Q: The target is a YokE-like PH domain-containing protein from Mycoplasmatota, possibly just one domain, and the binder is a nanobody.

Target: MKIVDMIKQVEVKEQKTLSNPFKIGILPNDGGIIVGFPEAILEFDEDCFTIYTFDGLVKLVYEGFKFKFSFDDIKEVELGKYNFKDRYMKVVFDDDKFIAFNYHEKNKKYPNQAINMAKFFDLIERLSNN

Starting nanobody: QVQLQESGGGLVQAGGSLRLSCAASGSISRIYSMGWYRQAPGKEREFVATIYRNGYTSYADSVKGRFTISRDNAKNTVYLQMNSLKPEDTAVYYCAVTSGSRDYRPNEPDYWGQGTQVTVSS

This is the structural model for those sequences.
């Protein structure tokens, strides 16, 4: 499914325009906050980010399930390479709960994938160093 | 606006079994997860088991292999099969539901039942 179609589904159901949206893949994780929803859209601003989870294997559907996180609750961030195409992020919060995800850096039909992702990583790195 | 009704609690001998049920009713249209927490006297409420809308399950280490959570989607009902019960399992068991709330935190259910007493005698 195209990233722009995923964003449209969220915007229609939430009746809003998303801020800086980009696609992520939730990594399977024992003890992680988000369970069983590998495909998602992340949006963010200066204060928080929200992950909108999708159901399905062939056709992805946004059913209204979302997770909102404050940057103020972040305890630790781990960055790295997931494989030769994807990057990896793990965000650990004050209660030692975490989310972990990967992403592709670029998308021909959604150029903002790379731009928004870079903005998010820059923001996260600034907050974790302070 | 969402009501949770637990049933199936009671008194049982150690090594025995019980099956708890929790039926959700009201205006909840989307359930992310349904699960069970328990609280023993003088202790904090603790997680027991959860089943997510996609069928994935999660269990506290203390009940793995003995307890099984399942659900009937048509009835919005979740079940907890409790086998090989121990005196340590004695508690009030609470049904809990997490909906797809905008301000959701995964470890904080939105709705709670009134609880059902489970007592395991030695």
């Amino acid at each position: 499914m195209k990233i722009v179609d995923m964003i449209k589904q969220v915007e229609v159901k939430e009746q809003k325009t998303l801020s800086n949206p980009f696609k992520i893949g939730i990594l399977p994780n024992d003890g992680g906050i988000i369970v069983g929803f590998p495909e998602a859209i992340l949006e963010f601003d200066e204060d928080c980010f929200t992950i909108y989870t999708f159901d399905g294997l062939v056709k992805l559907v946004y059913e209204g399930f979302k997770f909102k996180f404050s940057f103020d609750d972040i305890k630790e961030v781990e960055l790295g390479k997931y494989n030769f195409k994807d990057r990896y992020m793990k965000v650990v919060f004050d209660d030692d709960k975490f989310i972990a995800f990967n992403y592709h850096e670029k998308n021909k039909k959604y150029p903002n994938q790379a731009i928004n992702m870079a903005k998010f990583f820059d923001l996260i790195e600034r907050l974790s160093n302070n | 606006q969402v009501q949770l009704q637990e049933s199936g609690g009671g008194l049982v001998q150690a090594g025995g079994s019980l099956r708890l049920s929790c039926a959700a009713s009201g205006s909840i249209s989307r359930i992310y997860s349904m699960g069970w927490y328990r609280q023993a006297p003088g202790k904090e409420r603790e997680f027991v088991a959860t089943i997510y809308r996609n069928g994935y399950t999660s269990y506290a280490d203390s009940v793995k292999g003995r307890f099984t959570i399942s659900r009937d989607n048509a009835k919005n009902t979740v079940y907890l099969q409790m086998n090989s019960l121990k005196p340590e399992d004695t508690a009030v068991y609470y049904c809990a539901v997490t909906s797809g709330s905008r301000d959701y935190r995964p470890n904080e259910p939105d709705y709670w039942g009134q609880g059902t007493q489970v007592t395991v005698s030695s």

Where do they meet?

A: The site combines target strands carrying Lys66, Phe67, Lys68 and Phe69 with loops bearing Ile33, Val35, Phe37 and Phe65. Numbering is sequential along each chain, not by an antibody scheme. All structures and binding effects here are computed estimates, untested by experiment.

Q: What does Y32I do in the nanobody's CDR1?

A: The predicted effect is negative, so the start remains the baseline. Tyr32 lies against the target's Phe37, Phe65 and Phe67, whereas the variant cannot be placed reliably. This aromatic cluster may prefer a ring to a shorter, branched side chain.

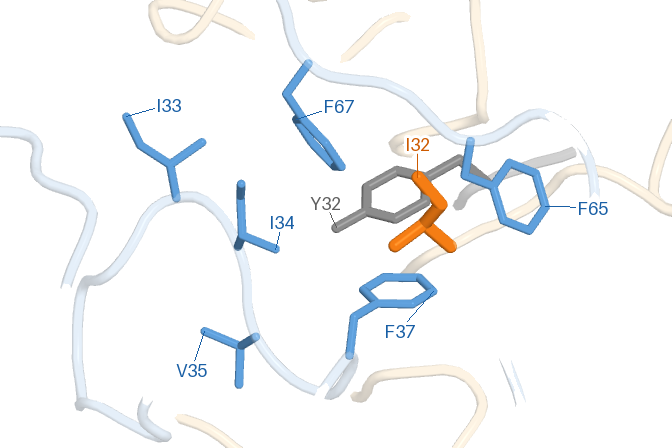
Y32I near target Phe37, Phe65 and Phe67, with the old side chain gray, the new orange and target residues blue. These views use one predicted model apiece and draw its polar contacts as dashes; the text goes by what most predictions agree on, which may be fewer bonds.

Q: And Y56F/N107K?

A: It scores below the baseline. Originally, Tyr56 touches target Val35 and Asn107 hydrogen-bonds to target Asp95. With no dependable pose, the lost hydroxyl cannot be separated from the added charge.

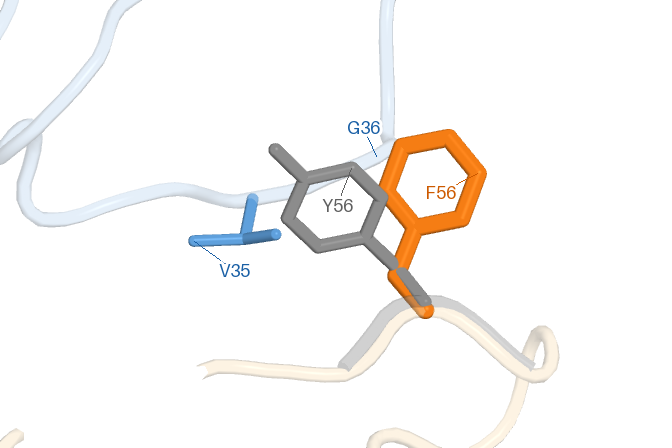
Y56F beside target Val35 and Gly36, overlaid on the earlier pose.

Q: What about S58R/R102Y?

A: Predicted binding is stronger, making this the baseline. In CDR3, Arg102 puts a positive charge beside target Lys66. Tyrosine removes that likely repulsion, rests against target Phe67 and forms a backbone hydrogen bond with target Lys68. Arg58 also reaches target Gly31, where serine has no steady contact, so either change may contribute.

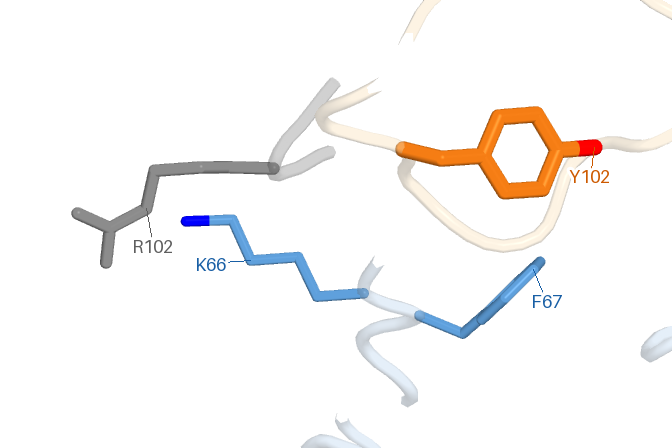
R102Y near target Lys66 and Phe67, with the old binder overlaid on the new pose.

Q: How does R58G/Y104R fare?

A: It is less likely to bind, by the model, and has no trustworthy pose. Glycine removes the side chain by target Gly31, while arginine replaces a ring nestled among target Ile33, Phe69, Asp73 and Phe93. That largely hydrophobic patch may suit a charge poorly.

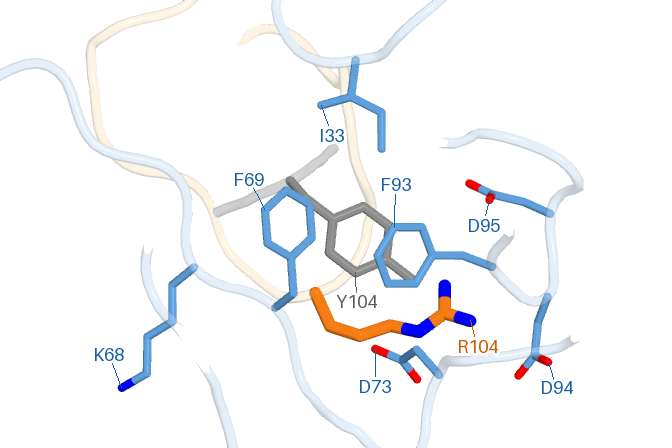
Y104R among target Ile33, Phe69, Asp73 and Phe93, overlaid on the earlier pose.

Q: What happens with R53H in CDR2?

A: It comes out ahead in the prediction and is kept. Histidine retains the contact with target Phe65 but gives up arginine's salt bridge to target Asp55. The contacts do not explain the gain.

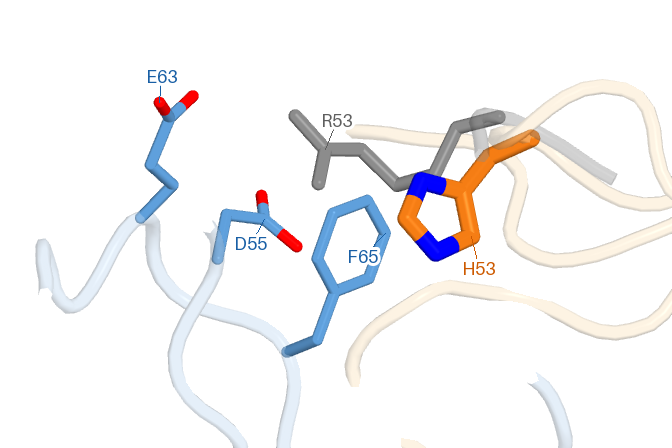
R53H near target Asp55, Glu63 and Phe65.

Q: And R58I?

A: Predicted binding is weaker. Isoleucine loses the contact with target Gly31, and the binder's Tyr102 and Tyr104 shed some packing too. Arginine's reach may help seat the nanobody.

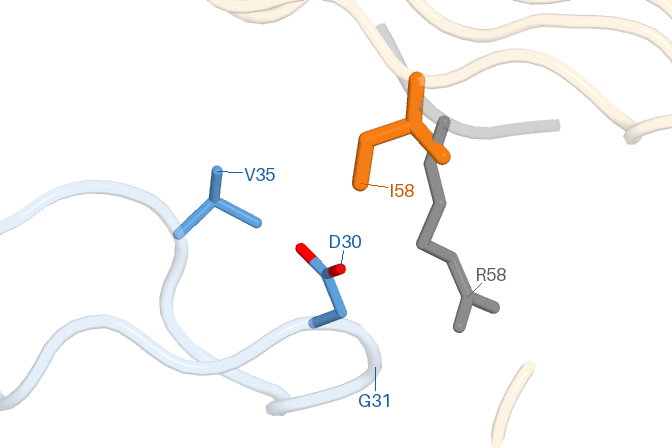
R58I near target Asp30, Gly31 and Val35.

Q: What does D103G do?

A: It scores below the baseline. Aspartate only grazes target Lys68, and glycine likewise grazes Lys68 and Phe69. The flanking binder tyrosines lose contacts with target Ile33 and Lys97, perhaps because glycine loosens the loop.

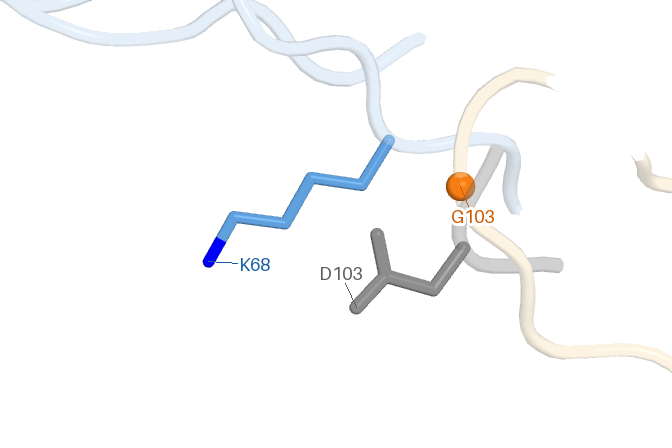
D103G beside target Lys68.

Q: And D103E?

A: The predicted effect is positive, and Glu103 joins the baseline. It lies against target Lys68, which aspartate merely brushes. The charge is unchanged, so extra length probably matters.

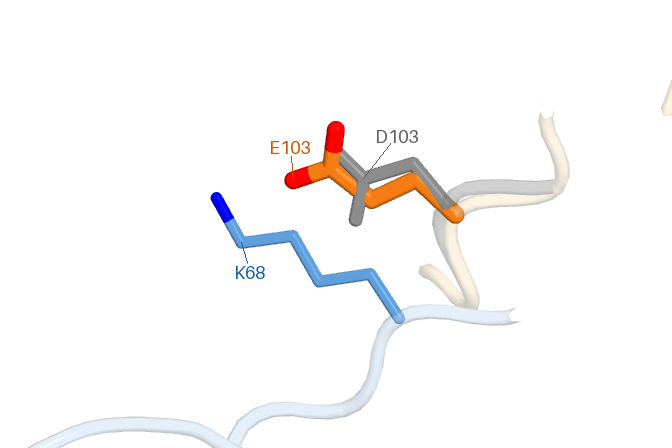
D103E beside target Lys68.

Q: How about G100I?

A: It comes out far behind in the prediction. The backbone hydrogen bond to target Lys66 survives, and isoleucine adds packing against target Gly64 and Phe65. Contacts alone do not explain this; the loop may need glycine's small size or backbone freedom.

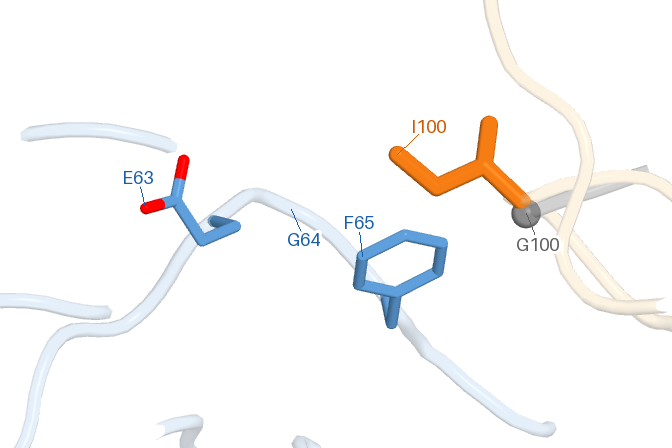
G100I near target Glu63, Gly64 and Phe65.

Q: What follows from Y104K?

A: Predicted binding is much weaker. Tyr104 contacts target Phe69, Asp73, Phe93 and Lys97, and pairs its backbone with target Lys68. Lysine holds none of these, suggesting that a flexible, charged chain cannot replace the broad ring.

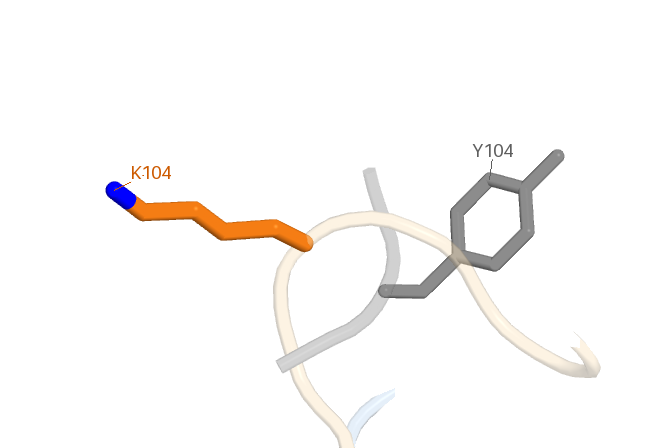
Y104K, with the old binder overlaid on the new pose.

Q: And Y102N?

A: The variant scores far below the baseline. Tyr102 covers target Ile33, Phe67 and Phe69, with backbone hydrogen bonds to target Lys66 and Lys68. Asparagine only skims Lys68, and the pose shifts. Binder Glu103 gains a salt bridge to that lysine, apparently too little to compensate.

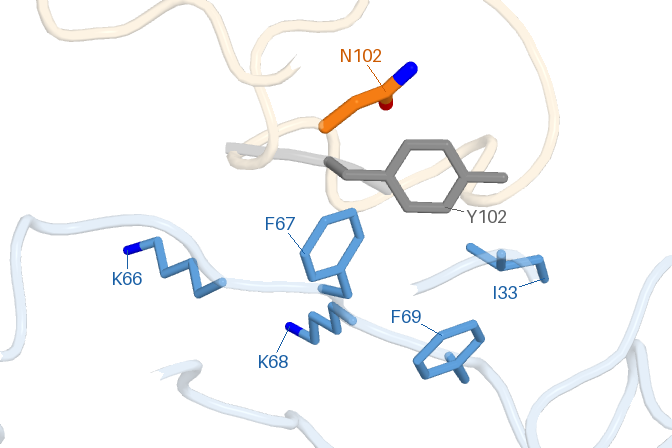
Y102N near target Ile33 and Lys66 through Phe69.

Q: What about Y102D?

A: By the model, it is far less likely to bind. Despite the target's nearby lysines, aspartate finds no lasting partner, and binder Gly100 loses its backbone bond to target Lys66. Both replacements suggest that the ring helps hold CDR3 along the strand.

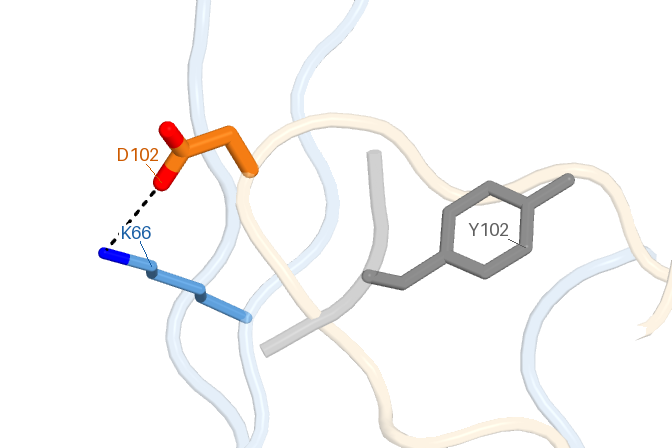
Y102D near target Lys66, with the old binder overlaid on the new pose.

Q: How does S29P/S101D/P106G do?

A: It scores above the baseline and replaces it. Asp101 keeps serine's contact with target Lys66 and adds a salt bridge. Binder position 29 has no steady contact either way, while Gly106 drops proline's contact with target Asp73. Binder Tyr32 also gains a hydrogen bond to the backbone of target Ile33. Charge pairing may help, but no change is isolated.

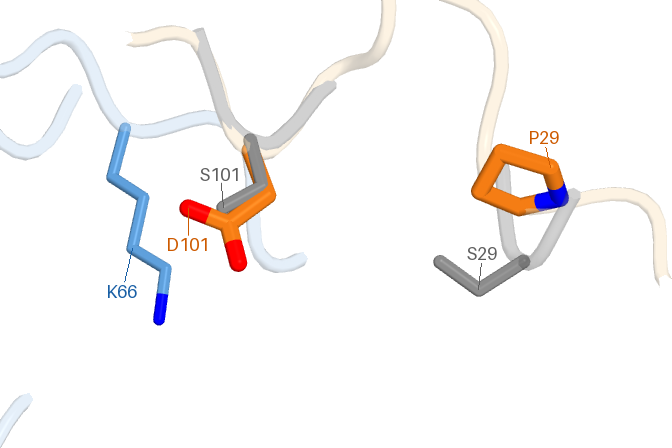
S101D and S29P, shown with target Lys66.

Q: And H53Y/Y56G/E103D?

A: The predicted effect is strongly negative, with no reliable placement. In the baseline, His53 meets target Phe37 and Phe65, Tyr56 meets target Val35, and Glu103 meets target Lys68. The variant enlarges one ring, deletes another and reverses a favorable lengthening; any of these could contribute.

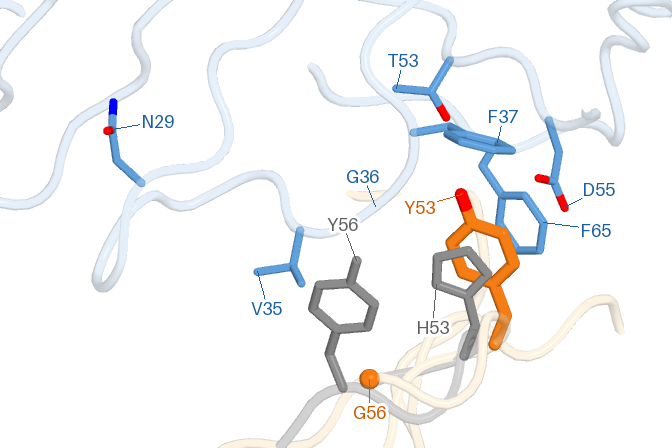
H53Y and Y56G near target Val35, Gly36, Phe37, Asp55 and Phe65.

Q: What does N54K/N107G do?

A: Predicted binding is stronger, and both changes stay. Asn54 only brushes target Val35 and Gly36, whereas lysine lies against Gly36 and forms a salt bridge with target Asp55. Gly107 gives up asparagine's hydrogen bond to target Asp94 and most contact with target Lys97. The new charge pair is a plausible cause, though the changes are not separated.

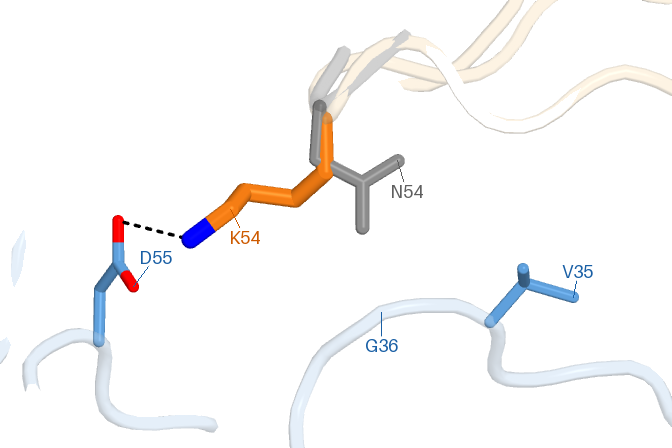
N54K near target Val35, Gly36 and Asp55.

Q: And what of Y104A?

A: It comes out far behind in the prediction, so the baseline keeps Tyr104. Alanine retains the backbone hydrogen bond to target Lys68 and still touches target Phe69, but loses target Ile33, Asp73, Phe93 and Lys97. Binder Glu108 gains a salt bridge to that last lysine, yet also sits near the like charge of target Asp94. Backbone pairing alone seems insufficient here without the ring's broad packing.

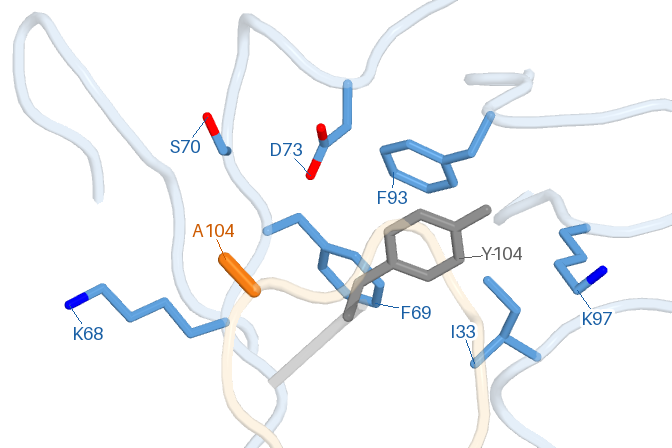
Y104A near target Ile33, Lys68, Phe69, Asp73, Phe93 and Lys97.

Q: Which design is best overall?

A: The one carrying S29P/R53H/N54K/S58R/S101D/R102Y/D103E/P106G/N107G. It comes out far ahead of the start in the prediction, with a confidently modeled interface.

Final nanobody: QVQLQESGGGLVQAGGSLRLSCAASGSIPRIYSMGWYRQAPGKEREFVATIYHKGYTRYADSVKGRFTISRDNAKNTVYLQMNSLKPEDTAVYYCAVTSGDYEYRGGEPDYWGQGTQVTVSS

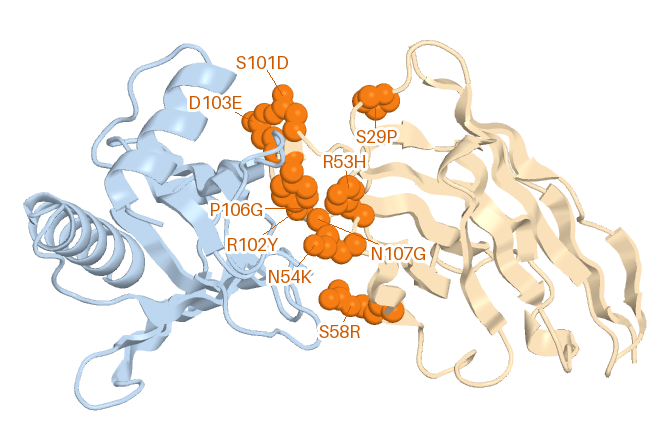
The final complex, with the target pale blue, the binder pale orange and side chains that differ from the start as orange spheres.

Q: What does this target want from a binder?

A: The predictions favor aromatic rings on its hydrophobic patches: binder Tyr32 against target Phe37, Phe65 and Phe67, Tyr102 against target Ile33, Phe67 and Phe69, and Tyr104 against target Phe69 and Phe93. Binder Gly100, Tyr102 and Tyr104 also pair their backbones with the target strand at Lys66 and Lys68.

Around that core, they favor the binder's His53 by target Phe65, a long Arg58 reaching target Gly31, and Glu103 along target Lys68. Binder Asp101 and Lys54 complement target Lys66 and Asp55, although their support comes only from combined changes.

They disfavor small or charged replacements for the CDR3 tyrosines, isoleucine at binder positions 32, 58 or 100, and shortening Glu103.